Mutating a nanobody against a DNA polymerase beta domain protein

A phenylalanine on one helix of the target, touched by three nanobody side chains, marks the binding site. The target is a DNA polymerase beta domain protein region from the Bacteroidota/Chlorobiota group.

Target sequence: METTQNIANKLSKLKVRLKERYPISSMALFGSYARNEQTDTSDVDIMVEFDGKIGIRFIDLANEIEKALGLKVDLVSKKGIKEQYLNTILSDLIYV

Starting nanobody: EVQLVESGGGLVQPGGSLRLSCTASGMIDKAAFVGWYRQAPGNQRELAATITKYFETIYADSVKGRFTISRDKNTVYLQMNSLKPEDTAVYYCHLDLGLGYPPGNNYWGQGTQVTVSS

The predicted pose of the binder on its target:
């Protein structure tokens, strides 16, 4: 089981490389990892903001993060968050 | 074991509509991505549309504005409007549970033929 600090550190380093190829403006953890409630089967929930078009490369980004972390990743864009989930997600954010 | 059952393909005239369905017993809720890829004869399989666990939708540029993906607990749907002959392909339901590298958490349906006759 990965700790929240370890995942955040890995994502912070990864973000530097990802910004070279993807139009990422910010990246944050949310969900169980952000709340320190994760289990061995928990997904890593990640919110990203983009400052350019991503399109279908969103899938490539999610897969690249998943490969780098070795954990199941659920990626969501800030613009893509439905209003009914927005308050919940924003209350837990840990920016990297 | 995940089984993907597709339906809704067929023959339609240009400008027509079809609605594809794919049922995946109990696994749609857990998928990082669930959606549709398509393959025309002699071409590579390509993404048409996919939807995430958080209901974010992603479309290939070639179908954006004409296709709408949606899902419920057990089924993912693709509403295809304003169909063109270039949409003719076998459409494959695809479920990615995460950790899709190496491929062991990716599941594919048998495919359903969509034919748009000019």
């Amino acid at each position: 089981m990965e700790t929240t600090q370890n995942i955040a550190n890995k994502l912070s380093k990864l973000k530097v490389r990802l910004k070279e190829r993807y139009p990422i403006s910010s990246m944050a953890l949310f969900g169980s990892y952000a709340r320190n409630e994760q289990t061995d089967t928990s997904d890593v929930d990640i919110m990203v903001e983009f400052d350019g078009k991503i399109g279908i490369r969103f899938i490539d980004l999610a897969n690249e993060i998943e490969k780098a972390l070795g954990l199941k990743v659920d990626l969501v864009s800030k613009k893509g968050i439905k209003e009914q989930y927005l308050n919940t997600i924003l209350s837990d954010l840990i920016y990297v | 074991e995940v089984q993907l059952v597709e339906s809704g393909g067929g023959l339609v005239q240009p400008g027509g509509s079809l609605r594809l369905s794919c049922t995946a017993s109990g696994m749609i809720d857990k998928a990082a991505f669930v959606g549709w890829y398509r393959q025309a004869p002699g071409n590579q399989r390509e993404l048409a549309a996919t939807i995430t666990k958080y209901f974010e939708t992603i479309y290939a540029d070639s179908v954006k504005g004409r296709f709408t993906i949606s899902r419920d607990k057990n089924t993912v749907y693709l509403q295809m409007n304003s169909l063109k002959p270039e949409d003719t392909a076998v459409y494959y339901c695809h479920l990615d549970l995460g950790l899709g590298y190496p491929p062991g958490n990716n599941y594919w349906g048998q495919g359903t033929q969509v034919t748009v006759s000019s």

All structures here are modelled, so every binding effect is a prediction rather than a measurement. Numbering runs sequentially along each chain, without an antibody scheme.

At the start, binder Phe33, Leu47, Thr50 and Ile58 cover a hydrophobic patch formed by target Ile56, Phe58, Ile59 and Ala62. CDR2 reaches target Asp43, Asp45 and Asp74, while CDR3 lies along target Glu66 and Lys72. Each variant mutates the binder and is compared with the parent, the best design so far.

Would you keep the variant with Ala32→Thr and Gly98→Leu, or drop it?

Prediction: Drop it; binding suffers badly. In the parent, Ala32 in CDR1 grazes target Val73 and Asp74, and Gly98 in CDR3 grazes target Glu66 and Lys72. The variant cannot be placed reliably, and those light contacts do not explain so large a loss.

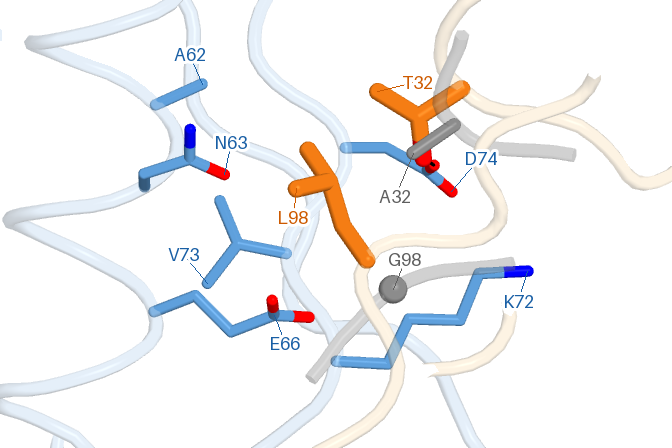
Ala32→Thr and Gly98→Leu, with old side chains gray, new ones orange, and target residues including Glu66, Lys72, Val73 and Asp74 blue. Here and below, any dashes link polar atoms that lie close in one sampled model; the description keeps to bonds found in a majority of the models.

Does combining Tyr54→Trp, Ile58→Leu and Leu97→Asp help or hurt?

Prediction: It hurts greatly. Binder Tyr54 rests against target Phe30, Asp74 and Val76 and hydrogen-bonds to Asp45. Binder Ile58 covers target Ile56 and Phe58, and binder Leu97 makes a backbone hydrogen bond to target Lys72. No dependable pose emerges. Tryptophan's bulk and missing hydroxyl may matter, but no mutation is isolated.

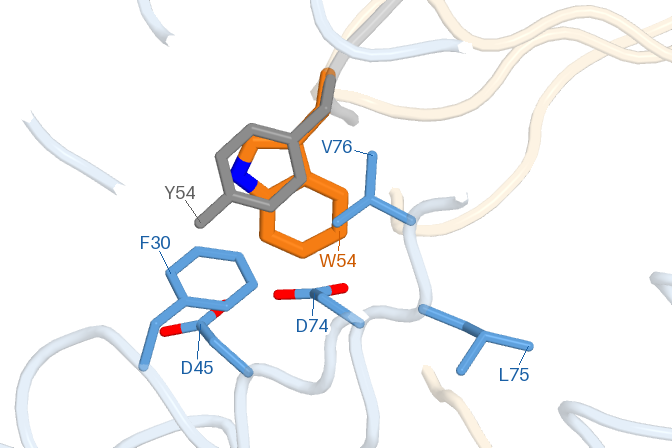
Tyr54→Trp, overlaid on the parent's pose, near target Phe30, Asp45, Asp74 and Val76.

What's the binding outcome of Ala32→Glu with Phe55→Leu?

Prediction: A large reduction, with no credible complex. Glutamate would bring a negative charge to where alanine brushes target Asp74, which could be repulsive. Leucine also removes the CDR2 ring that leans on target Lys82, so either mutation may be responsible.

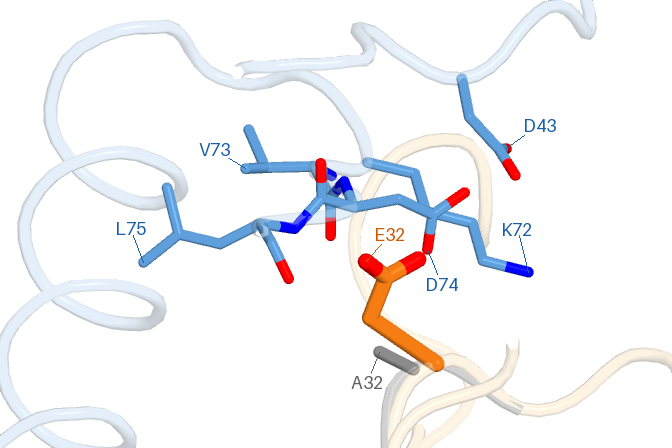
Ala32→Glu, overlaid on the parent's pose, near target Asp43, Lys72, Val73 and Asp74.

What consequence does Lys53→Asp have for binding?

Prediction: Binding becomes much weaker. Binder Lys53 in CDR2 forms salt bridges with target Asp43 and Asp74, and aspartate would face both with their own charge. The variant has no reliable pose, suggesting that this parent's other contacts cannot make up for the reversal.

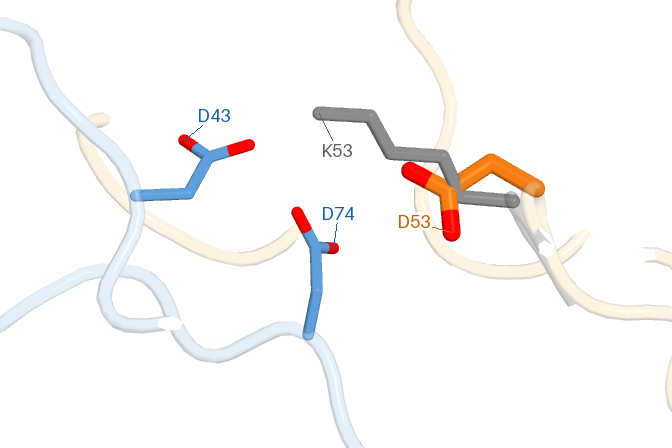
Lys53→Asp, overlaid on the parent's pose, beside target Asp43 and Asp74.

Would you keep or drop the variant with Ala32→Lys, Leu99→Ile and Gly100→Leu?

Prediction: Keep it; binding improves, and this becomes the parent. Lys32 reaches much farther than alanine, forming salt bridges with target Glu66 and Asp74 and a hydrogen bond to the Val73 backbone. In CDR3, Ile99 retains its backbone bond to target Glu66 but shifts toward Asn63 and Lys67, while binder Leu100 takes over target Gly70 and Leu71. Two backbone bonds to target Lys72 disappear. A positive charge plausibly suits this acidic surface, though the three mutations share the credit.

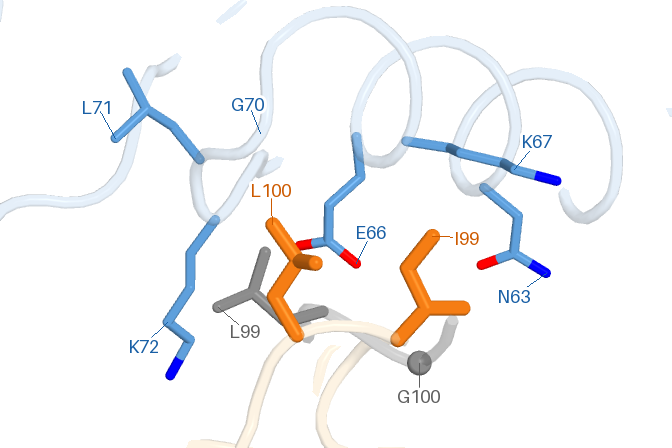
Leu99→Ile and Gly100→Leu beside target Asn63, Glu66, Lys67, Gly70 and Leu71.

Does Asp96→Ala with Leu100→Gly help or hurt?

Prediction: It hurts. Ala96 loses a faint touch on target Asn63, and glycine gives up leucine's packing against target Glu66, Gly70 and Leu71. A looser CDR3 is one possible cause, but the two effects cannot be separated.

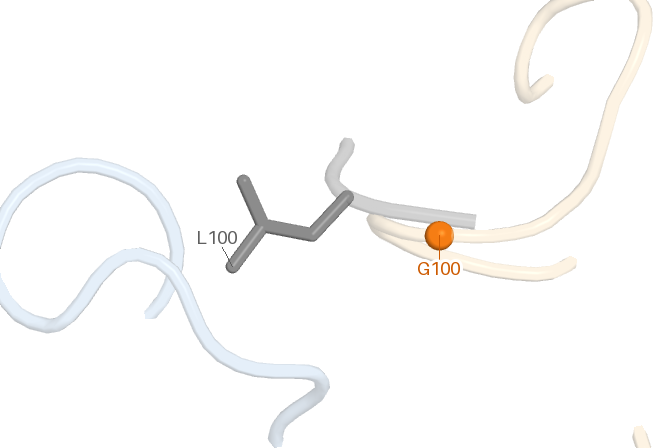
Leu100→Gly, with the parent overlaid on the new pose and no target residue near enough to draw.

What's the binding outcome of Thr57→Glu?

Prediction: An improvement, so Glu57 joins the parent. Threonine at this CDR2 position has no lasting contact, whereas glutamate just reaches target Lys82, suggesting an attraction between opposite charges. Binder Phe55 regains its contact with that lysine, and binder Lys30 its backbone bond to target Lys72, although CDR3 sheds some packing.

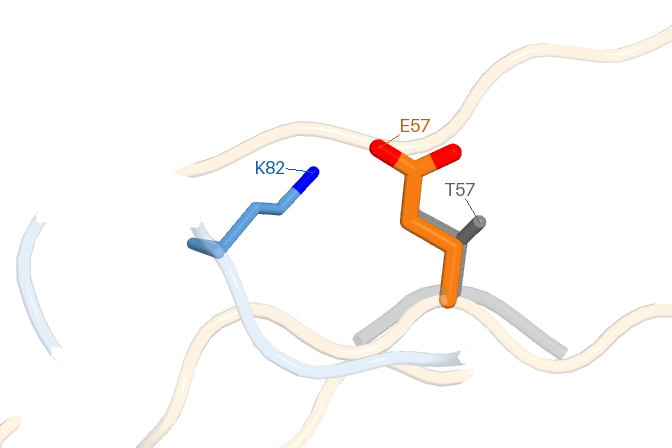
Thr57→Glu beside target Lys82.

What consequence do Tyr54→Lys, Gly98→Lys and Ile99→Thr have for binding?

Prediction: Binding becomes far weaker, and the pose is uncertain. The variant gives up the tyrosine that meets target Phe30, Val76 and Asp45, adds a positive charge near target Lys72, and offers a smaller, polar side chain to target Glu66, Gly70 and Leu71. Any of these could contribute.

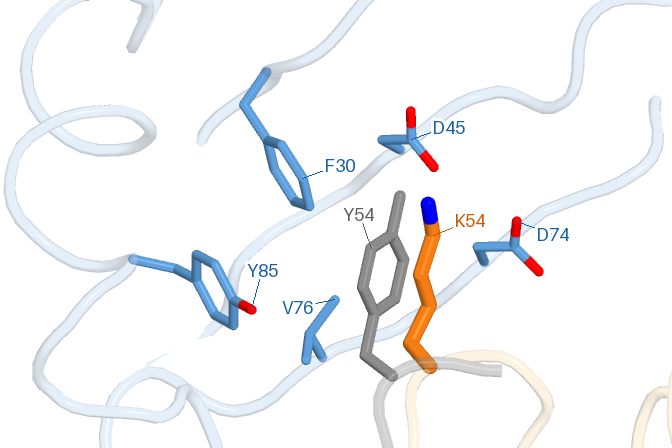
Tyr54→Lys among target Phe30, Asp45, Asp74, Val76 and Tyr85.

Would you keep the variant with Phe33→Ser and Glu56→Gln, or drop it?

Prediction: Drop it; binding suffers. Serine in CDR1 loses the ring's hold on target Phe58, Ile59 and Ala62, and binder Leu47 also leaves target Ile59. Gln56 in CDR2 keeps the hydrogen bond to the backbone of target Ser77 but loses the one to its side chain. Uncovering the hydrophobic patch seems the likelier cost.

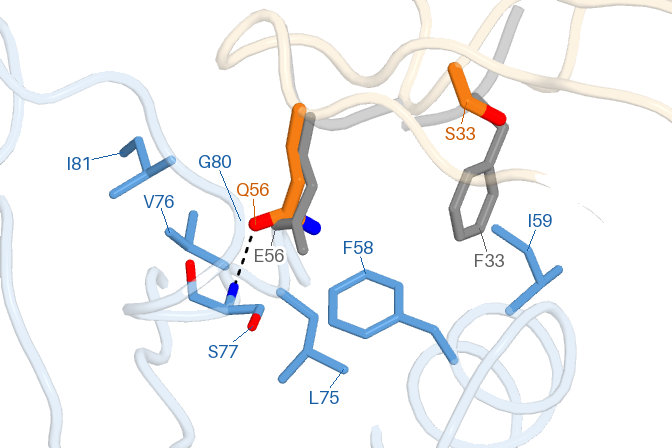
Phe33→Ser and Glu56→Gln with target Phe58, Ile59, Val76, Ser77 and Gly80.

Does Lys53→Asp with Pro103→Ala help or hurt?

Prediction: Neither, and the parent stays. Binder Asp53 loses the salt bridges and sits near the like charge of target Asp74, while position 103 in CDR3 has no stable contact either way. The contacts do not explain why the reversal is now tolerated. The mutations acquired since the start may cushion it, or Ala103 may compensate.

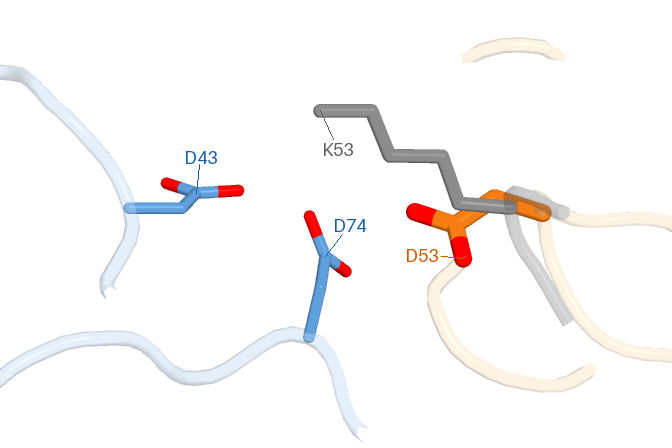
Lys53→Asp beside target Asp43 and Asp74.

What's the binding outcome of Phe33→Glu, Phe55→Tyr and Gly98→Glu?

Prediction: A steep reduction, leaving no trustworthy pose. Glu33 would put a charge against hydrophobic target Phe58, Ile59 and Ala62, and Glu98 would lie near acidic target Glu66. Both look more disruptive than adding a hydroxyl beside target Lys82, though none is tested alone.

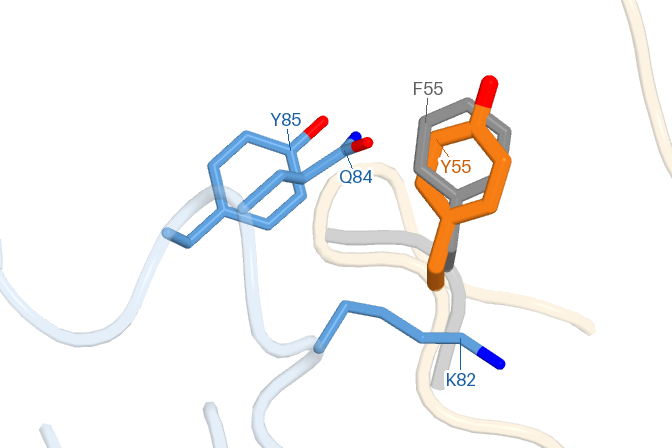
Phe55→Tyr, overlaid on the parent's pose, near target Lys82, Gln84 and Tyr85.

What consequence does Glu56→Gln alone have for binding?

Prediction: Essentially none, so the parent is retained. Glutamine still bonds to the backbone of target Ser77 and lies against Ser77 and Gly80. The charge, the bond to the serine side chain and the contact with target Phe58 appear dispensable. This points to Phe33→Ser as the cause of the earlier pair's loss.

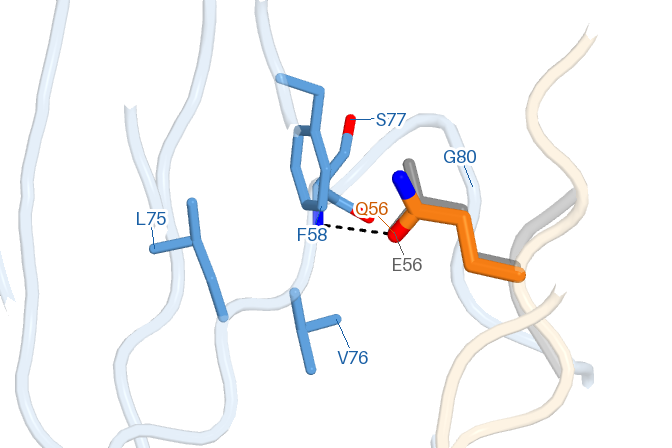
Glu56→Gln near target Phe58, Val76, Ser77 and Gly80.

Would you keep or drop the variant with Phe55→Asp and Glu56→Gln?

Prediction: Keep it; binding improves, and both mutations enter the parent. Where Phe55 simply leans on target Lys82, Asp55 makes a backbone hydrogen bond to it, and also touches and hydrogen-bonds to target Tyr85. Binder Gln56 lies against target Val76 and Ser77, keeping its bond to the serine backbone. Since glutamine alone is neutral, aspartate's polar contacts probably supply the gain.

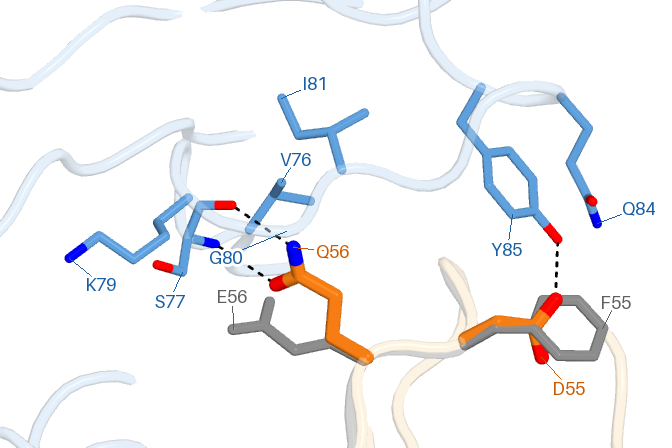
Phe55→Asp and Glu56→Gln with target Val76, Ser77, Gly80 and Tyr85.

Does Tyr54→Glu with Tyr101→His help or hurt?

Prediction: It hurts severely. Glu54 loses tyrosine's contacts with target Phe30, Val76, Tyr85 and Asp45 and presses against Asp74, where repulsion is likely. Binder Phe33 also slips off target Phe58 and Ala62. Position 101 in CDR3 makes no persistent contact before or after, so suspicion falls mainly on position 54.

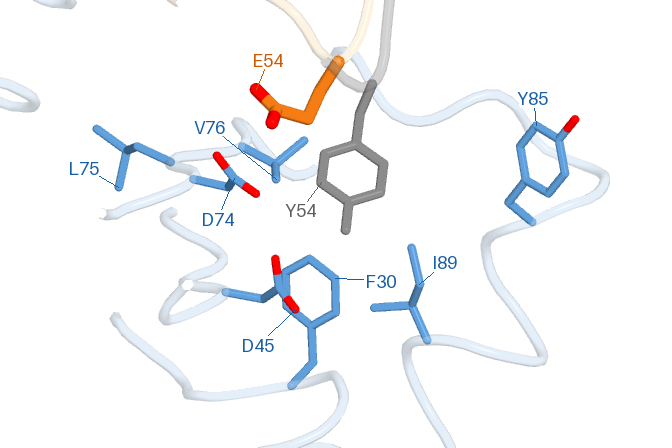
Tyr54→Glu among target Phe30, Asp45, Asp74, Val76 and Tyr85.

What's the binding outcome of Lys30→Arg, Phe33→Leu and Leu100→Glu?

Prediction: A reduction. Arg30 only skims target Lys72, without the backbone bond, and Glu100 loses leucine's slight contact with the same residue. Leu33 reaches target Ile59 but misses Phe58 and Ala62. Leucine may be too small for this patch, although the other mutations could share the blame.

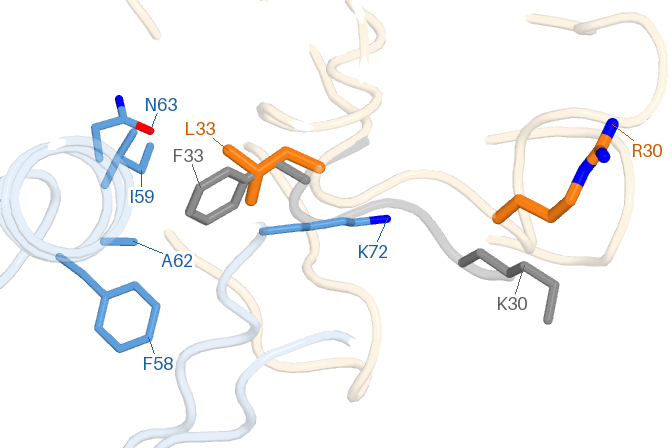
Phe33→Leu and Lys30→Arg with target Phe58, Ile59, Ala62 and Lys72.

What consequence do Lys53→His and Gln56→Arg have for binding?

Prediction: Binding becomes much weaker, with no convincing complex. Histidine, shorter and mostly uncharged, is unlikely to keep the salt bridges to target Asp43 and Asp74, while arginine may crowd target Val76 and Ser77. Because an earlier variant tolerates losing those bridges, histidine cannot be assumed to be the cause.

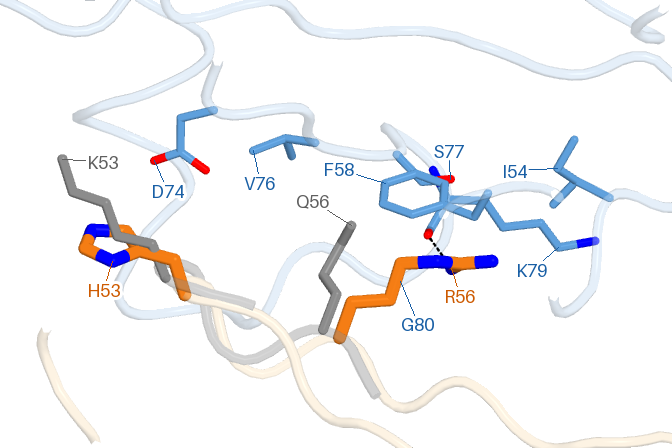
Lys53→His and Gln56→Arg near target Phe58, Asp74, Val76 and Ser77.

The best design overall carries Ala32→Lys, Phe55→Asp, Glu56→Gln, Thr57→Glu, Leu99→Ile and Gly100→Leu. It is predicted to bind far better than the start, with a confidently modelled interface.

Final sequence: EVQLVESGGGLVQPGGSLRLSCTASGMIDKAKFVGWYRQAPGNQRELAATITKYDQEIYADSVKGRFTISRDKNTVYLQMNSLKPEDTAVYYCHLDLGILYPPGNNYWGQGTQVTVSS

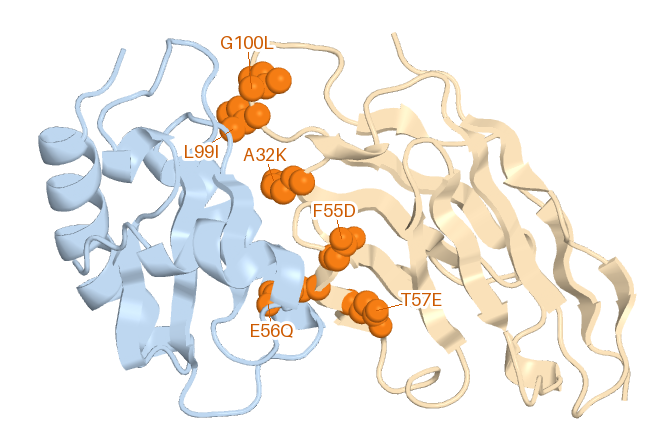
The final complex, with the target pale blue, the binder pale orange, and side chains that differ from the start as orange spheres.

The predictions favor two aromatic anchors on the binder. Phe33 covers target Phe58, Ile59 and Ala62, flanked by binder Leu47, Thr50 and Ile58. Binder Tyr54 sits against target Phe30, Val76 and Tyr85 while hydrogen-bonding to Asp45. Every variant replacing either ring fares worse, though always alongside other mutations.

Around these anchors, the predictions favor complementary charges and hydrogen bonds. In the final model, binder Lys32 pairs with target Glu66 and bonds to Asn63, and binder Lys53 pairs with target Asp43 and Asp74, although the need for it depends on context. Acidic side chains suit binder positions 55 and 57, where Asp55 bonds to target Tyr85 and Glu57 forms a salt bridge with target Lys82. Binder position 56 accepts glutamate or glutamine to hold the backbone of target Ser77, and an aliphatic residue at binder position 99 fits against target Glu66, Gly70 and Leu71.

The same predictions argue against smaller or charged replacements for the two rings, and against acids facing target Asp74. More tentatively, they discourage arginine at binder position 56 and larger residues in place of binder Gly98.